The target is a helix-turn-helix protein from the Terrabacteria group.

Target sequence: MESETLFYNRLNKLVKQSGKSYNQIERELDYPRNALANYKFGKTPSGTRLIELAEYFSVSPEYLIGNIENFNIKIVEGIFREFNFEQKVEMSNICRQWLQTSNKKRIF

Starting binder sequence: SSPREEFEEIKEEVKELFREAIAKKKLDKKKFNKIMLKAYALADKLTPKQKKKFRKELIDAGMDEIKKSTDPDIKMTLLKALINFLAALL

Folding the sequences together gives this model.
Amino acid sequence: MESETLFYNRLNKLVKQSGKSYNQIERELDYPRNALANYKFGKTPSGTRLIELAEYFSVSPEYLIGNIENFNIKIVEGIFREFNFEQKVEMSNICRQWLQTSNKKRIF
Amino acid sequence: SSPREEFEEIKEEVKELFREAIAKKKLDKKKFNKIMLKAYALADKLTPKQKKKFRKELIDAGMDEIKKSTDPDIKMTLLKALINFLAALL
């Protein structure tokens, strides 16, 4: 656990959600055997591999490295459906207020 | 400790993270990352039904804290953080 990174945890979640094994994904990407499984032990991916994995799973590279600013687009809809009506209204208000403030600060 | 106890700890840490972020107008990224790792570790111990129950509890707790802020930038940052925590519990 202490050797695990946000990268590995996000990668592992994506693999589980895909329904494919690590071996299948390694073969599809033409990676050496255990290339992905070894990230469990804290190994950092190369920039090239980070981009390839992001493309494979349809996420941003920033999401995989643990950047809060990016989301896994494939799962956002499911999460949104779990908010109740009042919570969805609050989310809408947050977005509206954010846009109004950001427009005052933005240069067109 | 039990999954319920671990979740209650995570829930309280999220609430504290959010309260501090509202007061300081800045999210503590190290605390965010630490909570994310705890959430991933907990999720590995949970059934889909438990995950869904805990996600609903976390939504309620997180949104209740977010509503206390009047700062749109902080509210958006905290909403993003909450969505990340929920994704860890999928």

Every structure and every effect on binding described here was computed, not measured in an experiment, so whether any of these designs really binds is unknown.

## Step 1: K75Y

The mutation K75Y replaced a lysine on the binder's helix 4 with tyrosine. The mutant was less likely to bind than the starting design, by the model, so the starting design remained the baseline. Lys75 had formed a salt bridge with the target's Glu90 and packed against the target's Ile94. For Tyr75, the prediction offered no reliable placement. A likely reason for the drop is charge: tyrosine is neutral at ordinary pH and cannot replace lysine's salt bridge with Glu90.

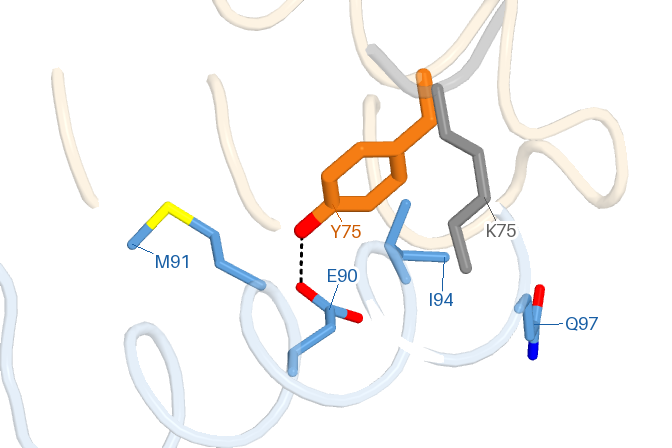
Close-up of K75Y on the binder, with the old side chain in gray, the new one in orange, and target residues Glu90, Met91, Ile94 and Gln97 in blue. Here and below, any dashes link polar atoms that lie close in one sampled model; only those that persist from model to model count as bonds in the text.

## Step 2: L37N, K75R, M76H and L90K

Four mutations were made together: L37N on helix 2, K75R and M76H on helix 4, and L90K in the loop at the binder's C-terminal end. The combination ranked higher than the starting design and became the baseline.

Leu37 had packed against the target's Leu6. Asn37 instead packed against Thr5 and hydrogen-bonded to Asn9 and to the backbone of Glu2. Arg75 kept lysine's salt bridge with Glu90 and its packing against Ile94, and added a hydrogen bond to Gln97. His76 still met Ile94 and Trp98 but lost Met76's contact with Cys95. Lys90 kept the hydrogen bond from its backbone to the target's Lys13, along with packing against Ile75 and Ile79, and also reached Gly78.

Elsewhere, the binder's Asp73 lost a hydrogen bond to Trp98, while its Tyr40 gained one to Arg10. Asparagine's polarity probably suits the polar groups near position 37, but the gain belongs to the set and cannot be assigned to one mutation.

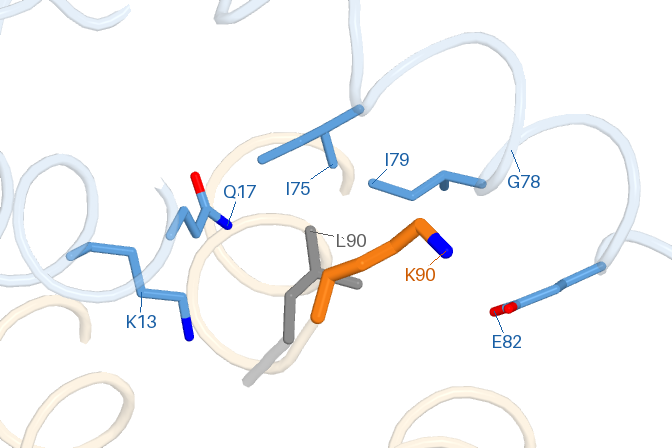
Close-up of L90K on the binder, with target residues Lys13, Gln17, Ile75, Gly78, Ile79 and Glu82.

## Step 3: F32I

Here, a phenylalanine on helix 2 became isoleucine through F32I. By the model, the new design was more likely to bind, and it replaced the baseline. Both side chains packed against the target's Ile68, an oily partner for either one. Away from the mutation, the binder's Asn37 lost its hydrogen bond to the backbone of Glu2, and Lys67 lost a salt bridge with Glu86. The listed contacts therefore do not explain the improvement.

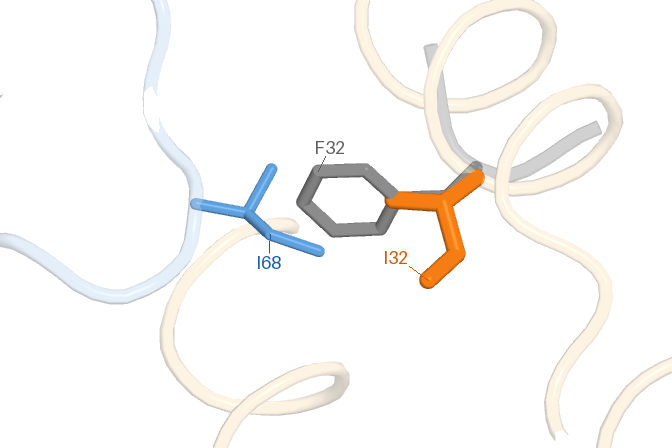
Close-up of F32I on the binder, with target residue Ile68.

## Step 4: Y40V, D60N and I83M

This step combined Y40V on helix 2, D60N on helix 3 and I83M on helix 4. The triple mutant ranked far lower than the baseline, which was kept.

Tyr40 had packed against the target's Leu6, Asn9 and Lys13, whereas Val40 touched only Asn9. Asn60 preserved the hydrogen bond that Asp60 had made to Gln87. Met83 actually widened its contacts, from Phe71 alone to Phe71, Val76, Ile79 and Phe83. The clearest loss was at position 40, where valine is much smaller than tyrosine and probably could not cover the same surface. Even so, the three mutations were not separated, so the share of each is unknown.

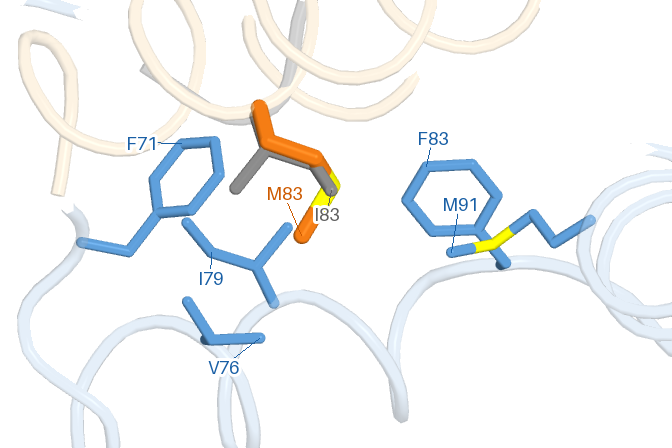
Close-up of I83M on the binder, with target residues Phe71, Val76, Ile79, Phe83 and Met91.

## Step 5: N37R

N37R tested a single change on helix 2, asparagine to arginine. It made the design much less likely to bind, by the model, and the baseline stood. In that baseline, Asn37 hydrogen-bonded to the target's Asn9. Arg37 made only slight contact with Glu4 and Asn9, and no hydrogen bond was predicted. Since nothing else was altered, the drop follows from this substitution. The lost hydrogen bond is a plausible cause, with the larger arginine failing to replace it.

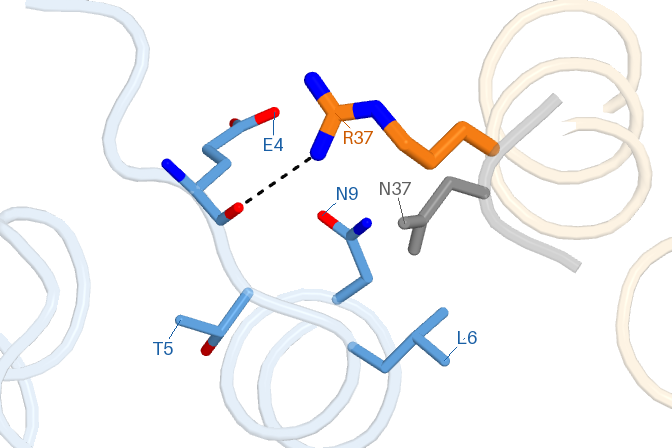
Close-up of N37R on the binder, with target residues Glu4, Thr5, Leu6 and Asn9.

## Step 6: D44P

Also on helix 2, D44P exchanged an aspartate for proline. The mutant ranked far below the baseline and was not carried forward. Asp44 had held a salt bridge with the target's Lys16, while Pro44 had no lasting contact with the target. The binder's Lys51 also no longer sat close to the target's Lys13, another positive charge, but any relief from that did not rescue the design. Proline has no charged side chain to pair with Lys16, which probably accounts for part of the loss.

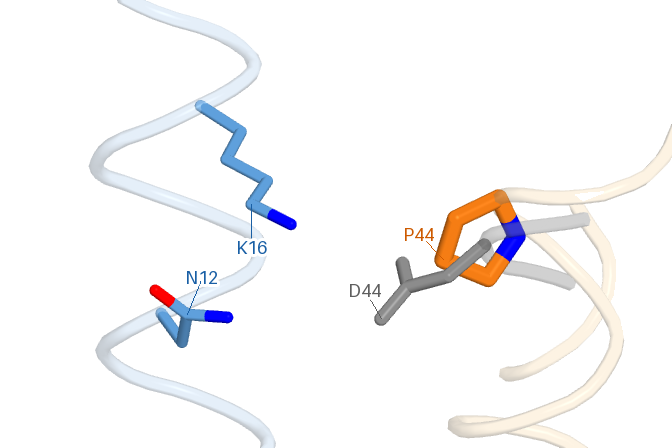
Close-up of D44P on the binder, with target residues Asn12 and Lys16.

## Step 7: I32T, M36Q, Y40I and L79Y

Three of these mutations, I32T, M36Q and Y40I, fell on helix 2, and the fourth, L79Y, on helix 4. Together they made binding far less likely, by the model, and the baseline did not change.

Thr32 still met the target's Ile68. Gln36 shifted from Leu6 to Arg10, and Ile40 kept Asn9 but lost Tyr40's contacts with Leu6 and Lys13. Tyr79 retained Met91 and Ile94 and added Cys95. Farther away, the binder's Lys80 lost its salt bridge with Glu69, and Asn84 its hydrogen bond to Arg10. Weaker coverage of the oily Leu6 may have contributed, since both Met36 and Tyr40 had packed there. The bundle does not show which mutation mattered most.

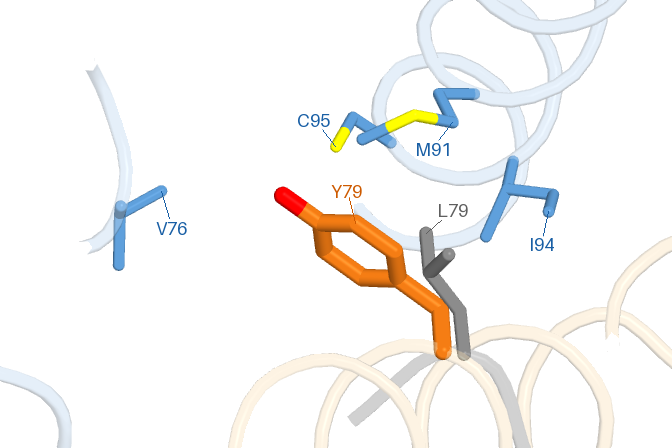
Close-up of L79Y on the binder, with target residues Val76, Met91, Ile94 and Cys95.

## Step 8: Y40F, D73E, L79I and L86V

Four conservative mutations came next: Y40F on helix 2, with D73E, L79I and L86V on helix 4. The design ranked far lower, leaving the baseline in place.

Phe40 kept its packing against the target's Asn9 and Lys13 but lost Leu6. Glu73 gave up Asp73's salt bridge with Lys105 and hydrogen-bonded to Trp98 instead. Ile79 kept Met91 and Ile94 and gained Phe83, while Val86 kept Ile79 but lost Phe83. Valine's smaller size may explain that last loss. The size of the overall fall is harder to explain from these modest changes, and no single mutation can be blamed.

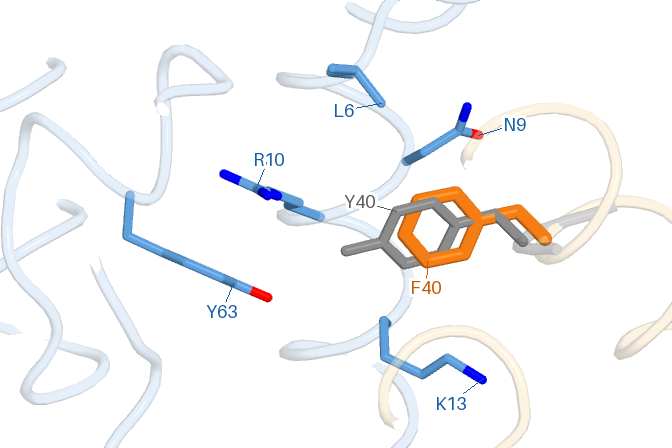
Close-up of Y40F on the binder, with target residues Leu6, Asn9, Arg10, Lys13 and Tyr63.

## Step 9: I59R, K80M and A87G

I59R on helix 3 was combined with K80M and A87G on helix 4. The resulting design was more likely to bind, by the model, and became the baseline.

Ile59 had packed against the target's Glu82 and Phe83. Arg59 kept both contacts and added a salt bridge with Glu82 and a hydrogen bond to that residue's backbone. Met80 retained Lys80's packing against Phe71 but lost its salt bridge with Glu69. At position 87, alanine and glycine alike only grazed Lys13, Ile75 and Ile79. The binder's unchanged Asn37 also gained hydrogen bonds to Glu2 and to the backbones of Glu2 and Leu6. Arginine's positive charge suits Glu82, a plausible contribution to a gain that all three mutations share.

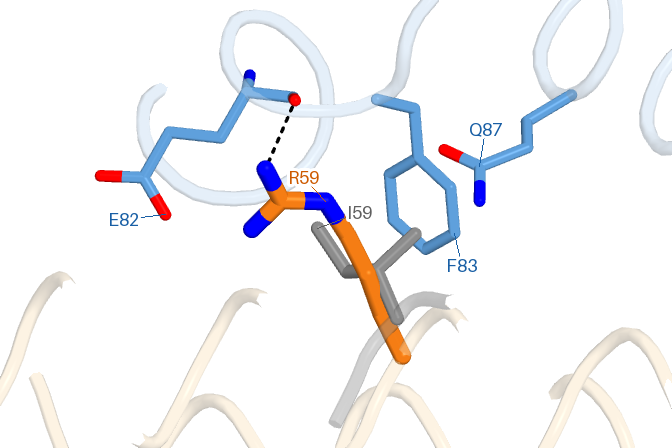
Close-up of I59R on the binder, with target residues Glu82, Phe83 and Gln87.

## Step 10: R59H

R59H returned to helix 3 and put histidine in place of the new arginine. The two designs ranked about level, so the baseline was retained. Arg59's salt bridge and backbone hydrogen bond to the target's Glu82 disappeared, while His59 packed against Phe83, Gln87 and Met91. The binder's Met63 lost contacts with Phe83 and Gln87, and its Arg75 lost the salt bridge with Glu90. His59's new packing may have offset some of this, but the contacts do not fully explain why the ranking held.

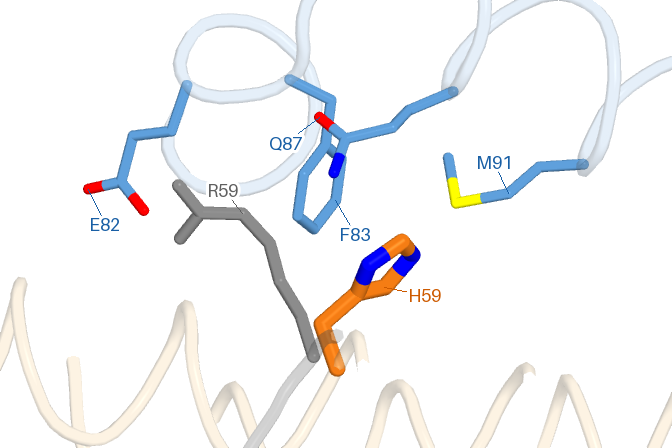
Close-up of R59H on the binder, with target residues Glu82, Phe83, Gln87 and Met91.

## Step 11: I32F

I32F restored phenylalanine at position 32 on helix 2. The design ranked higher than the one with isoleucine and became the baseline. Ile32 and Phe32 both packed against the target's Ile68, and the binder's Lys29 gained a hydrogen bond to the backbone of Gly66. The opposite exchange had also helped in Step 3, when positions 59, 80 and 87 were different. The preference may therefore depend on the rest of the binder, though the contacts do not show how.

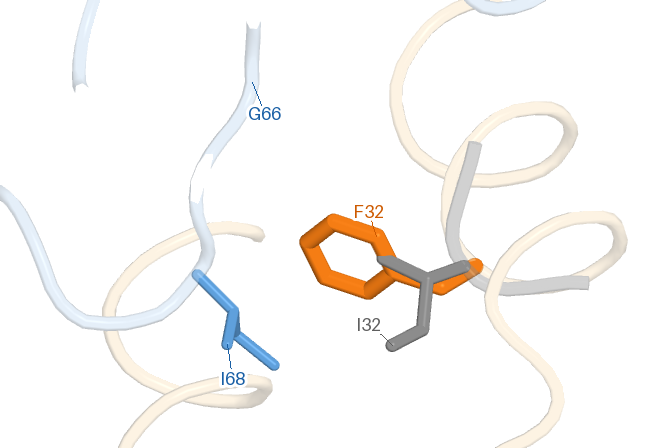
Close-up of I32F on the binder, with target residues Gly66 and Ile68.

## Step 12: K34R

On helix 2, K34R exchanged one positively charged residue for another. The model saw essentially no difference in the likelihood of binding, and the baseline was unchanged. Lys34 and Arg34 both packed against the target's Glu2. Keeping the positive charge beside this negative residue probably explains why so little changed.

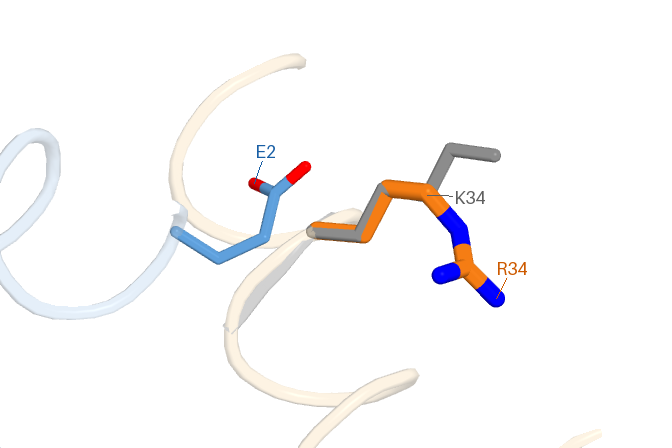
Close-up of K34R on the binder, with target residue Glu2.

## Step 13: K90Y

K90Y placed tyrosine in the C-terminal loop. Its ranking was nearly identical to that of the baseline, which stayed in place. Tyr90 kept the hydrogen bond from its backbone to the target's Lys13 and still packed against Ile75, Gly78 and Ile79. That bond does not come from the side chain, which may be why the position tolerated such a different residue.

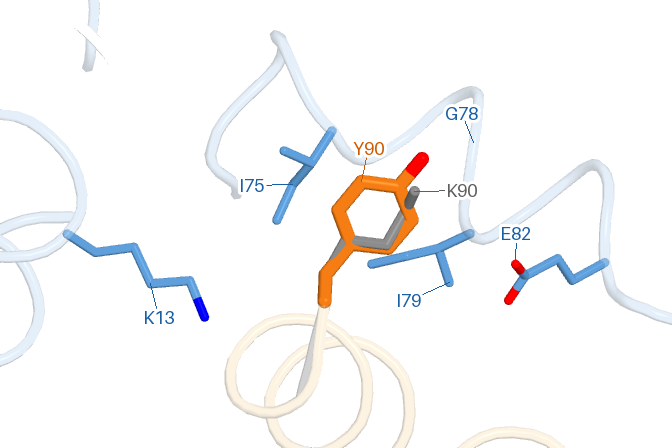
Close-up of K90Y on the binder, with target residues Lys13, Ile75, Gly78, Ile79 and Glu82.

## Step 14: P72S, H76A and N84T

All three mutations, P72S, H76A and N84T, lay on helix 4. The combination was far less likely to bind, by the model, and the baseline remained.

Ser72 kept its packing against the target's Gln97 and gained a hydrogen bond to Thr101. His76 had packed against Trp98, but Ala76 only brushed it and Ile94. Asn84 had hydrogen-bonded to Arg10 and to the backbone of Ile68, and Thr84 made neither bond. Alanine's small size probably weakened the contact with Trp98, although the separate effects remain unknown.

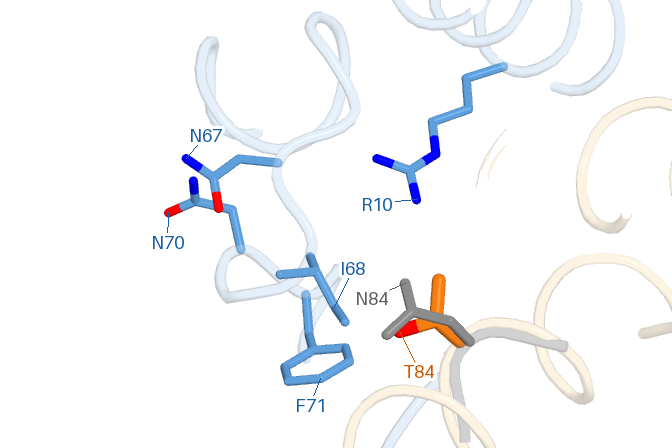
Close-up of N84T on the binder, with target residues Arg10, Asn67, Ile68, Asn70 and Phe71.

## Step 15: N37E, H76M and K90M

N37E on helix 2, H76M on helix 4 and K90M in the C-terminal loop were introduced together. This design ranked far lower than the baseline, which was kept.

Asn37 had hydrogen-bonded to the target's Glu2 and Asn9 and to the backbones of Glu2 and Leu6. Glu37 made none of these bonds and only skimmed Glu4 and Asn9. Met76 gained contacts with Ile94 and Cys95 while keeping Trp98. Met90 retained its backbone hydrogen bond to Lys13 but lost packing against Ile75. The lost bonds at position 37 are a likely contributor, in keeping with the separate result for N37R, but this set does not isolate them.

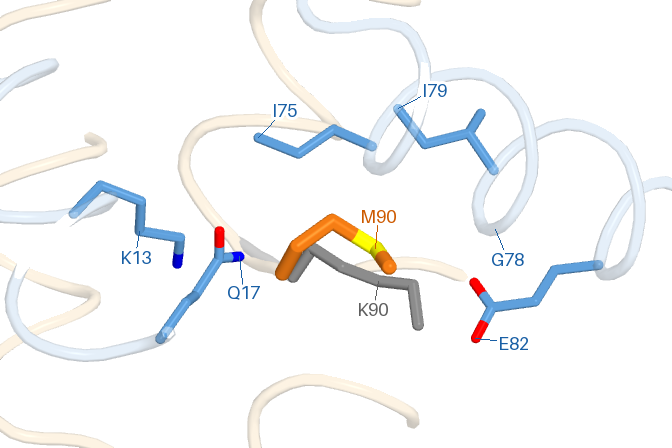
Close-up of K90M on the binder, with target residues Lys13, Gln17, Ile75, Gly78, Ile79 and Glu82.

## Step 16: K34G, R55N, P72L and L79Q

The mutations were K34G on helix 2, R55N on helix 3, and P72L and L79Q on helix 4. By the model, the combined design was far less likely to bind, and the baseline was not replaced.

Lys34 had packed against the target's Glu2, Arg55 had formed a salt bridge with Glu82, Pro72 had packed against Gln97, and Leu79 had packed against Met91 and Ile94. None of the four replacements had a dependable predicted position. Losing the positive charges of Lys34 and Arg55 beside Glu2 and Glu82 may have hurt, but the individual contributions cannot be separated.

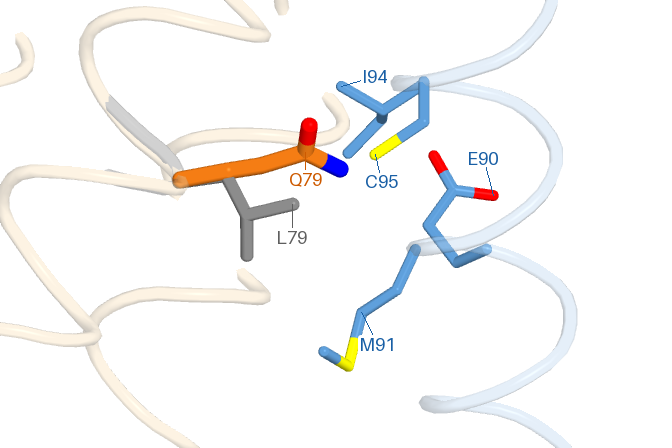
Close-up of L79Q on the binder, with the variant laid onto the earlier design's pose and target residues Glu90, Met91, Ile94 and Cys95 shown.

## The final design

The overall best was the design from Step 11, predicted to be far more likely to bind than the starting design. It carried L37N, I59R, K75R, M76H, K80M, A87G and L90K, with the original phenylalanine at position 32.

Final binder sequence: SSPREEFEEIKEEVKELFREAIAKKKLDKKKFNKIMNKAYALADKLTPKQKKKFRKELRDAGMDEIKKSTDPDIRHTLLMALINFLGALK

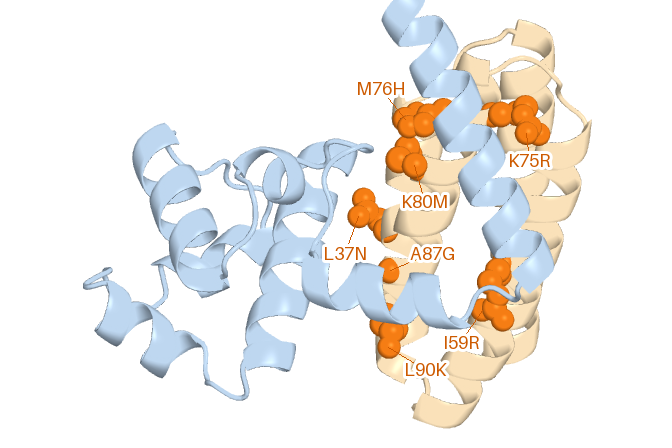
The whole final complex, with the target in pale blue, the binder in pale orange, and side chains that differ from the start shown as orange spheres.

## What this target wants from a binder

On helix 2, the predictions favor asparagine at position 37, where it can hydrogen-bond around the target's Glu2, Leu6 and Asn9. Arginine alone was much worse there, and glutamate did poorly within a set. Aspartate at 44 is worth keeping opposite Lys16, and proline should be avoided. Tyrosine looks prudent at 40, because every set that replaced it fell sharply, though none tested it alone. An oily residue suits position 32 beside Ile68, but the choice between phenylalanine and isoleucine depended on the surrounding design.

On helices 3 and 4, positive charge appears useful opposite the target's acidic residues. Lysine or arginine at 75 can pair with Glu90, while tyrosine cannot. Arginine at 59 can pair with Glu82, yet histidine ranked about the same, so that charge does not seem essential. Leucine at 79 faces oily Met91 and Ile94. Its replacements appeared only in sets that fell sharply, so keeping it is a cautious choice. The same caution applies to histidine at 76 near Trp98 and asparagine at 84 near Arg10 and Ile68.

Some positions leave more freedom. Lysine and arginine were nearly equivalent at 34, as were lysine and tyrosine at 90, where the backbone supplies the hydrogen bond to Lys13. Overall, the predictions favor matching charge to charge and oily surface to oily surface, while preserving the polar contacts of Asn37.